# Reading a nanobody interface on thymidylate kinase: questions and predictions

The most distinctive residue at this site is an arginine on a target helix, which pairs with two acidic side chains of the binder in the starting model. The target is thymidylate kinase from Rhodobacterales, an enzyme that phosphorylates dTMP to dTDP. The binder is a nanobody. Everything below is computed: a model scores predicted interfaces to estimate changes in binding, and neither the structures nor the outcomes have been measured.

Target sequence: MAGHFITFEGIDGSGKSTQARLLADALRAEGRDVVLTREPGGSKGADEIRRLLLEGDPDRWSAETEILLFTAARRDHLERLIEPALAAGKIVICDRFADSTRMYQGLSRGNLRAKVDALHALMIGREPDLTVLIDMDPATGLTRAKGRNGHEERFEDFGVELQAQMRAGFLALAEEFAPRFRLIDGARDMESVARDVMACLREALA

Starting binder sequence: QVQLVESGGGLVQVGGSLRLSCVVSGSDFSDNPVGWYRQAPGKRREMVADIDDDGETMYAGSVKGRFTISRDNAKKTSYLQMNNVKPEDTGVYYCRLDGYEPYWGQGTQVTVSS

The two are predicted to dock like this:
Amino acid sequence: MAGHFITFEGIDGSGKSTQARLLADALRAEGRDVVLTREPGGSKGADEIRRLLLEGDPDRWSAETEILLFTAARRDHLERLIEPALAAGKIVICDRFADSTRMYQGLSRGNLRAKVDALHALMIGREPDLTVLIDMDPATGLTRAKGRNGHEERFEDFGVELQAQMRAGFLALAEEFAPRFRLIDGARDMESVARDVMACLREALA
Amino acid sequence: QVQLVESGGGLVQVGGSLRLSCVVSGSDFSDNPVGWYRQAPGKRREMVADIDDDGETMYAGSVKGRFTISRDNAKKTSYLQMNNVKPEDTGVYYCRLDGYEPYWGQGTQVTVSS
Repeated sequence: MAGHFITFEGIDGSGKSTQARLLADALRAEGRDVVLTREPGGSKGADEIRRLLLEGDPDRWSAETEILLFTAARRDHLERLIEPALAAGKIVICDRFADSTRMYQGLSRGNLRAKVDALHALMIGREPDLTVLIDMDPATGLTRAKGRNGHEERFEDFGVELQAQMRAGFLALAEEFAPRFRLIDGARDMESVARDVMACLREALA
Repeated sequence: QVQLVESGGGLVQVGGSLRLSCVVSGSDFSDNPVGWYRQAPGKRREMVADIDDDGETMYAGSVKGRFTISRDNAKKTSYLQMNNVKPEDTGVYYCRLDGYEPYWGQGTQVTVSS
């Protein structure tokens, strides 16, 4: 099969990163040439920008600055890793991509979606061939994201509301980009979710 | 060169506890997911626990509620706390670092005896 660009999306704690790794392992076991990566990051330059985005005070950057930084990291990631791998006929599996910026900066940070889309069209241009949305109950997702014992009741309540907003946003995005999205229920055991992910990929490749 | 060294394996009685450690050198540990895998005699290597760079954890159904994966980025170390061990937990335990490419340790033997 020619090169394919597969992305994983979902709220924190949905299991998307584990499922991306399991898919990569399964495809490699079948003899496929797979590049597994994630955003922000995935190239040396993108990893440097990732540190700027993720370290320090959560309020260090305005939403608009975050959009610019995420897009800059994505540009470098495309140039250094994703596009060369696709040109070589490889399967690229990327944990988060532009849809995450559409949701976390475009929706939750004050209706900046039009700016995200405009910058994406100008500087990125690439969309995935398949986006696997791992859907998860917000309360369960938050618990997994904080580890097994990460119950902080007050912050959990505020985090659950944000995760519910993000879940609803991803579901709406799946409707908006229906041809490339596949919705998978993440609230099942790891092995069952992995089987459904592989089935979705095989259908998309057919 | 990336190196992963597991330790803490050995004999443990049914129902007992054991903590495995995986010390990583030669990589940017904090940016990369870590997994623990096991291989029982005559079986394929399987993932038992996974922790990504943000701390999100996942467990195989066979160990969920009994094993806990954690990481200490300052020490470049991952831990697998194994509680209430069962005979089927016997095997060689490997850690894996998922950087640009996967890196494996040499493994540590865990043997559960009655």

Residues are numbered sequentially along each chain. The arginine is the target's R21. In the starting model, the binder's D50 and D98 form salt bridges with it, and P33 rests against it. Further along the same helix, the target's D25 pairs with the binder's R96. The target's R38, R50 and R51 add positive charge nearby, where the binder's D28, D31 and D53 find partners.

Each question compares a variant with the template, meaning the best design so far. Try answering before reading on.

## Around the target's R21

Would the binder bind better or worse after a swap from D to Y at position 98, in CDR3?

Prediction: Worse, apparently. D98 both touches the target's R21 and forms a salt bridge with it. Y98 still lies against R21, but the salt bridge is gone. A likely reason is that tyrosine has no negative charge to offer the arginine. The template keeps D98.

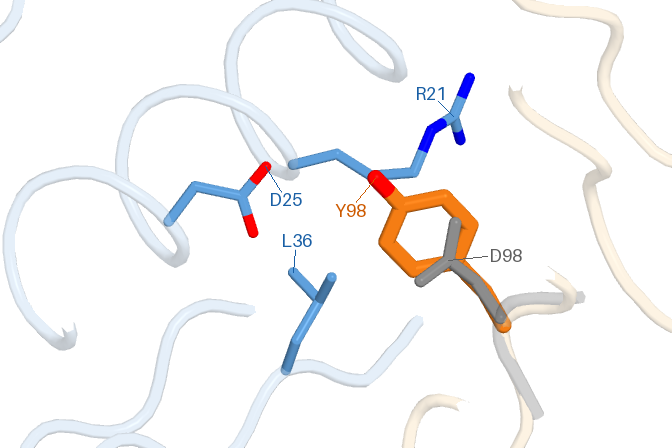
D to Y at position 98, with the old side chain in gray, the new one in orange and the target's R21, D25 and L36 in blue. Throughout, dashed lines are the polar contacts of just the one model drawn; only those that persist from model to model count as bonds in the text.

How does the variant with D to Q at position 50, in CDR2, stack up against the template on binding?

Prediction: Far behind it. D50 hydrogen-bonds to the target's T18 and forms a salt bridge with R21. With Q50, the model no longer settles on a reliable arrangement, so no replacement contacts can be read. Glutamine is polar but uncharged, and the loss of charge beside R21 probably matters. D50 stays.

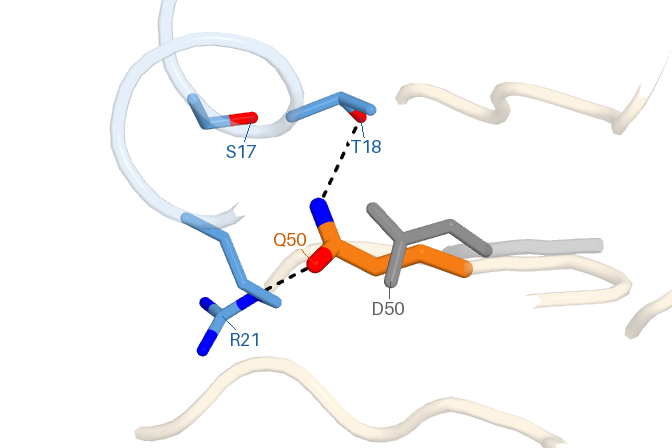
D to Q at position 50, shown with the target's S17, T18 and R21.

## The far end of CDR3

What is the binding outcome of P to E at position 102?

Prediction: An improvement. P102 has no lasting contact with the target, whereas E102 forms a salt bridge with the target's R28. Elsewhere, the binder's Y37 now rests against the target's D25. The new pairing of opposite charges is the probable source of the gain. The swap is carried forward, so the template now has E102.

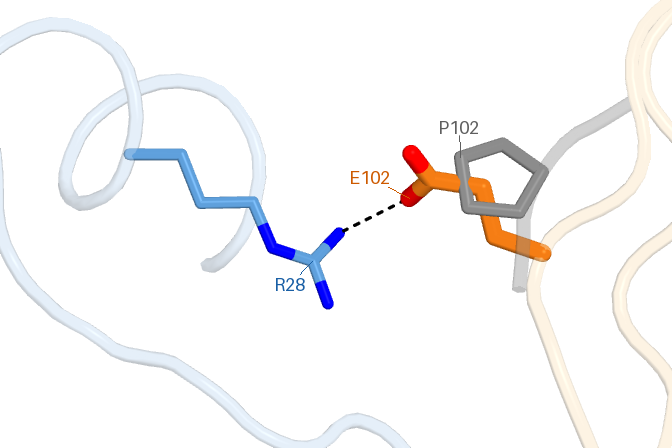
P to E at position 102, shown with the target's R28.

Does Y to T at position 100 render the binder less effective at binding the target?

Prediction: No; equally effective. In the template, Y100 lies against the target's G42, S43, K44 and D47 and hydrogen-bonds to D47. The smaller T100 keeps none of these contacts. Such a loss might be expected to cost something, and the contacts don't explain why it doesn't. Y100 stays.

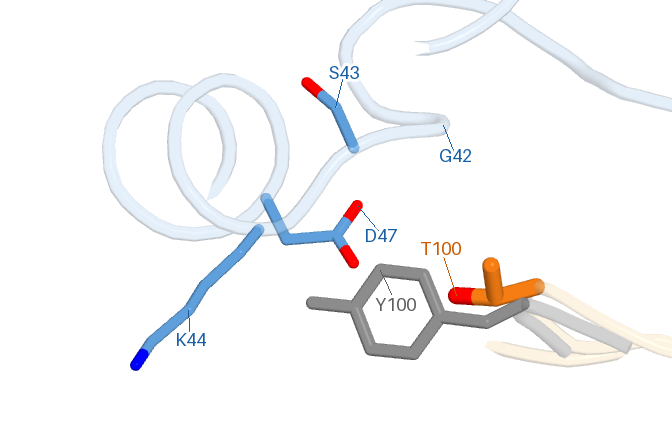
Y to T at position 100, shown with the target's G42, S43, K44 and D47.

## CDR1 and the tip of CDR2

Does P to L at position 33, in CDR1, compromise binding relative to the template?

Prediction: No, it matches it. P33 sits against the target's R21. L33 does too, and also reaches S17, while its backbone hydrogen-bonds to R21. The binder's M47 gains contact with T18. These additions bring no predicted benefit, perhaps because a greasy side chain has little to offer a charged arginine. P33 stays.

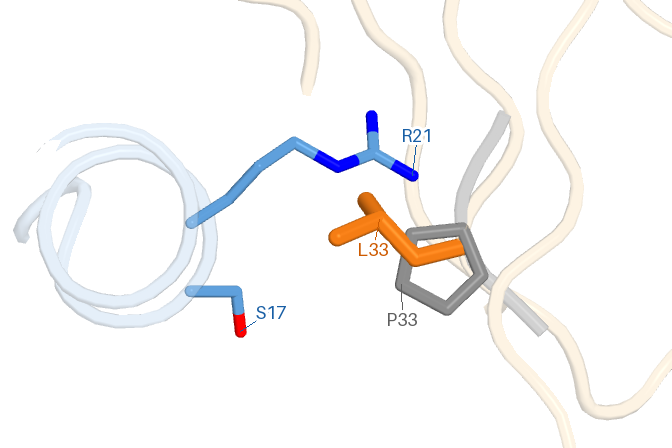
P to L at position 33, shown with the target's S17 and R21.

Would the binder bind better or worse after G to Y at position 55, in CDR2?

Prediction: Neither; it should be similar. G55 makes only marginal contact with the target's R148, and Y55 makes equally slight contact with R144 and G147. Elsewhere, the binder's R96 is no longer crowded by the like charge of R28. The added bulk seems to find no real foothold. G55 stays.

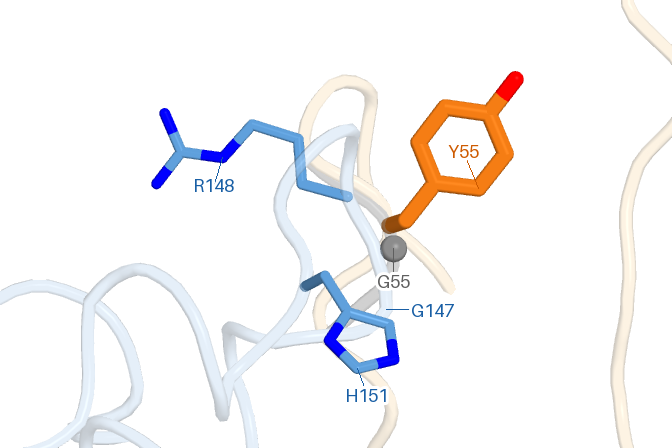
G to Y at position 55, shown with the target's G147, R148 and H151.

How does the variant with D to Q at position 54, also in CDR2, stack up against the template?

Prediction: Roughly level. D54 sits near the target's D12, and the two negative charges should repel. Q54 removes that clash, and its backbone hydrogen-bonds to R148. The binder's D31, M47 and M58 also gain contacts, with R51, T18 and R144 respectively. The contacts look favorable, yet they don't translate into a predicted gain. D54 stays.

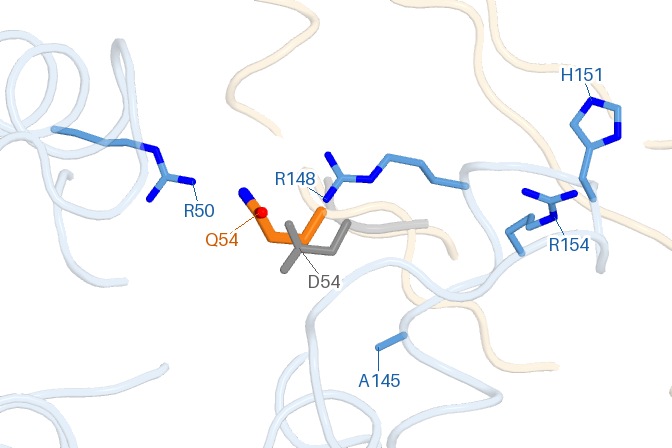
D to Q at position 54, shown with the target's R50, A145, R148, H151 and R154.

## The middle of CDR3

What is the binding outcome of Y to R at position 100?

Prediction: An improvement. Y100 touches the target's G42, S43, K44 and D47, with a hydrogen bond to D47. R100 is modelled against S43 and K44 only, so the contact list alone doesn't account for the gain. One tentative inference is that a positive charge is drawn toward the acidic D47 nearby. The swap is carried forward, and the template now has R100 and E102.

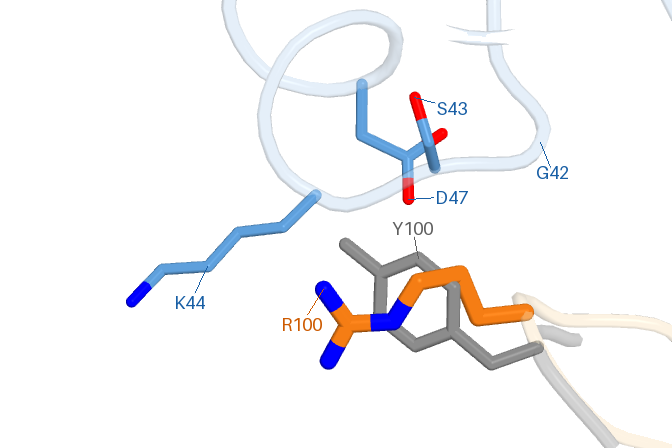
Y to R at position 100, shown with the target's G42, S43, K44 and D47.

Does R to D at position 96 render the binder less effective at binding the target?

Prediction: Yes, less effective. R96 touches the target's R21 and forms a salt bridge with D25, despite the like charges of R21 and R28 close by. D96 pairs with R21 instead, while the binder's D98 loses its own salt bridge to R21 and R100 loses S43 and K44. The likely problem is that an acid cannot pair with D25. R96 stays.

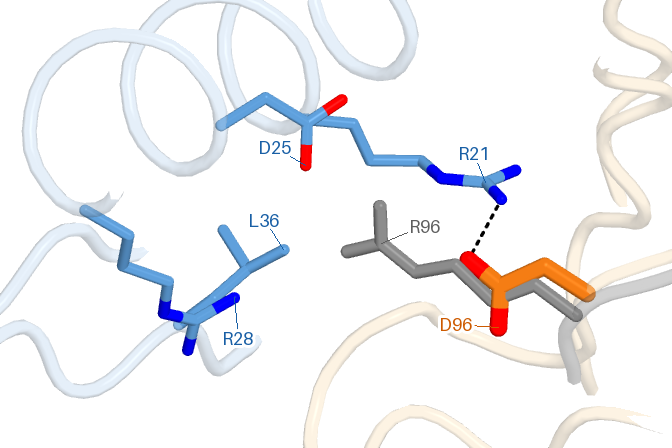
R to D at position 96, shown with the target's R21, D25, R28 and L36.

## Along CDR2

Does G to K at position 55 compromise binding relative to the template?

Prediction: No, it matches it. G55 makes marginal contact with the target's R144, and K55 makes similarly slight contact with R144 and G147. A lysine has no obvious attraction to a neighbouring arginine, which may be why its length brings nothing. G55 stays.

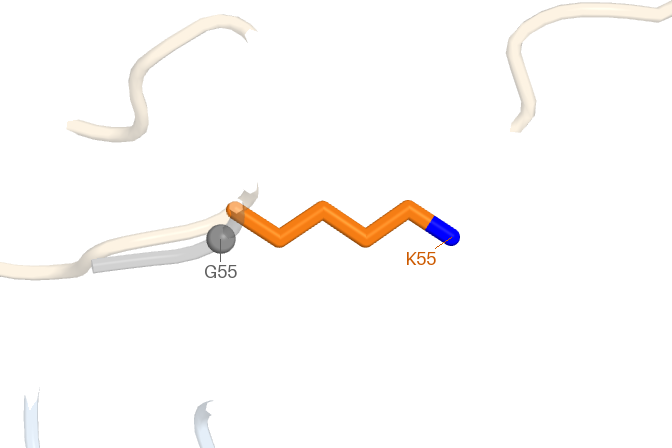
G to K at position 55, with no target residue close enough to be drawn.

Would the binder bind better or worse after D to S at position 52?

Prediction: Neither; it should be similar. In the template, D52 only grazes the target's S17, and S52 does the same. With so little contact at stake, a shorter, uncharged side chain plausibly costs nothing here. D52 stays.

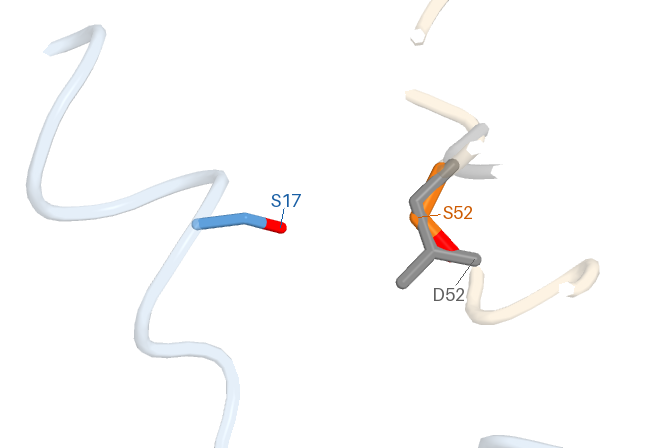
D to S at position 52, shown with the target's S17.

How does the variant with E to L at position 56 stack up against the template?

Prediction: Roughly level. The side chain of E56 hydrogen-bonds to the backbone of the target's G15 and touches G13 and R144. L56 gives up the hydrogen bond, keeps both contacts and adds A145. Elsewhere, the binder's E102 is no longer close to the like-charged D25. Greasy contact with the alanine may offset the lost hydrogen bond. E56 stays.

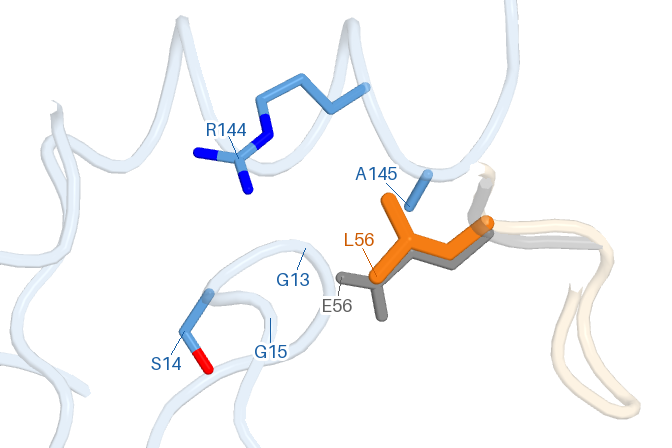
E to L at position 56, shown with the target's G13, S14, G15, R144 and A145.

## CDR3 and CDR1 on the current template

What is the binding outcome of D to Y at position 98, now that the template carries R100 and E102?

Prediction: An improvement. As in the first question, D98's salt bridge with the target's R21 is lost. This time, though, Y98 touches L36 as well as R21. Around it, the binder's D52 forms a salt bridge with R21, D53 forms one with R38, R100 touches G42, and E102 moves clear of D25. The new acid partner for R21 may compensate for losing D98. The same swap was unfavorable before R100 and E102 were present, but nothing here shows which of them matters. The swap is carried forward.

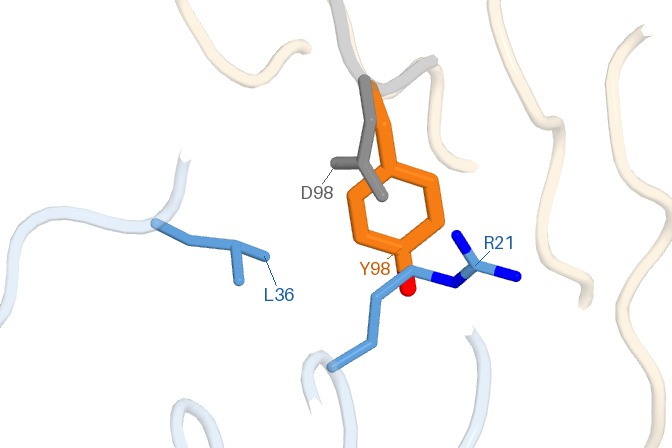
D to Y at position 98 on the later template, shown with the target's R21 and L36.

Does D to L at position 28, in CDR1, render the binder less effective at binding the target?

Prediction: Yes, less effective. D28 pairs with the target's R51 in the starting model, but in this template it has no lasting contact, and neither does L28. The contacts therefore don't explain the drop. D28 stays.

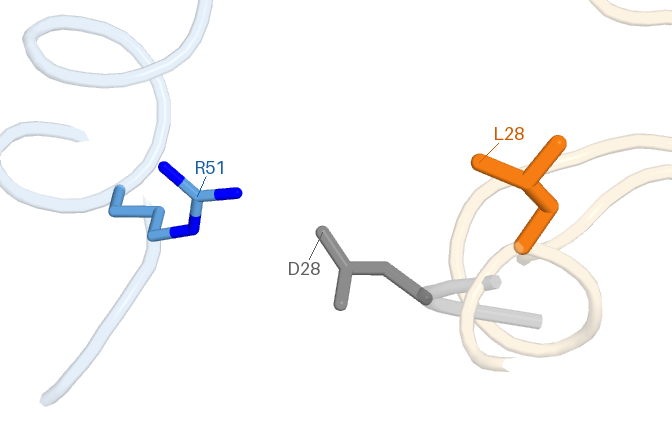
D to L at position 28, shown with the target's R51.

## The edges of CDR2

Does Y to F at position 59 compromise binding relative to the template?

Prediction: No, it matches it. Y59 and F59 both make only slight contact with the target's M190, though the binder's M47 loses T18. The swap removes a hydroxyl that has no recorded role at the interface, which fits the flat result. Y59 stays.

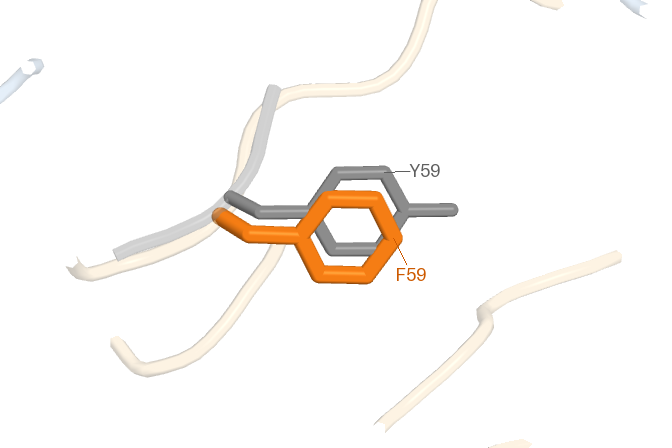
Y to F at position 59, with no target residue close enough to be drawn.

Would the binder bind better or worse after D to L at position 54?

Prediction: Worse, apparently. L54 escapes the like charge of the target's D12 but gains only faint contact with A145 and E152. Meanwhile, the binder's Y37 loses D25, M47 loses T18, and D52 loses its salt bridge with R21. Because the polar Q54 held level on an earlier template, greasiness is a likelier culprit than the missing charge. D54 stays.

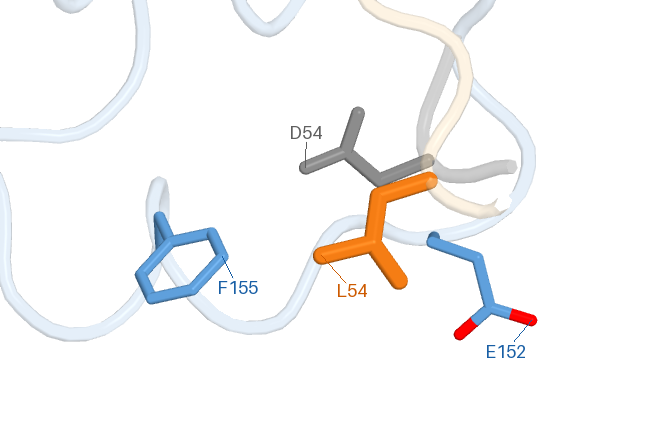
D to L at position 54, shown with the target's E152 and F155.

## The finished design

The overall best design carries three swaps: D to Y at position 98, Y to R at position 100 and P to E at position 102. It is predicted to bind far better than the starting design, and its interface is modelled with confidence.

Final binder sequence: QVQLVESGGGLVQVGGSLRLSCVVSGSDFSDNPVGWYRQAPGKRREMVADIDDDGETMYAGSVKGRFTISRDNAKKTSYLQMNNVKPEDTGVYYCRLYGREEYWGQGTQVTVSS

In this model, D50 and D52 both pair with the target's R21, while Y98 covers R21 and L36. R96 pairs with D25, R100 with D47, and E102 with R28.

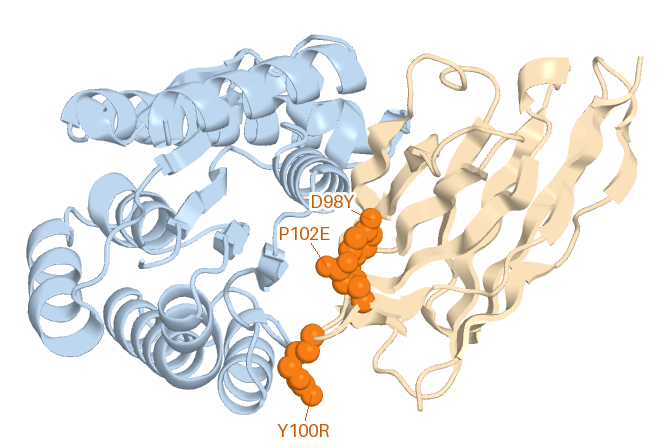
The whole final complex, with the target in pale blue, the binder in pale orange and the side chains that differ from the start as orange spheres.

## What this target wants from a binder

The predictions favor matching charge with opposite charge along the target's R21 helix. Position 50 calls for an acid facing R21 and T18; even glutamine is predicted to be very costly. Position 96 calls for a positive side chain facing D25, and an acid there is best avoided. Position 102 favors an acid that can reach R28.

Position 100 favors arginine near D47, while tyrosine and threonine are predicted to be equivalent to each other. Position 98 depends on its surroundings: aspartate is favored in the starting design, tyrosine once R100 and E102 are in place.

In CDR2, position 54 tolerates aspartate or glutamine, but leucine is best avoided. In CDR1, aspartate is favored over leucine at position 28, for reasons the contacts don't reveal.

The swaps tried at positions 33, 52, 55, 56 and 59 are each predicted to be neutral, so these positions offer some freedom. They were tested singly, however, and D52 was tested before it paired with R21 in the model. The broader lesson is that a new contact is no guarantee of a predicted gain, and a swap that fails on one template can deserve a second look on another.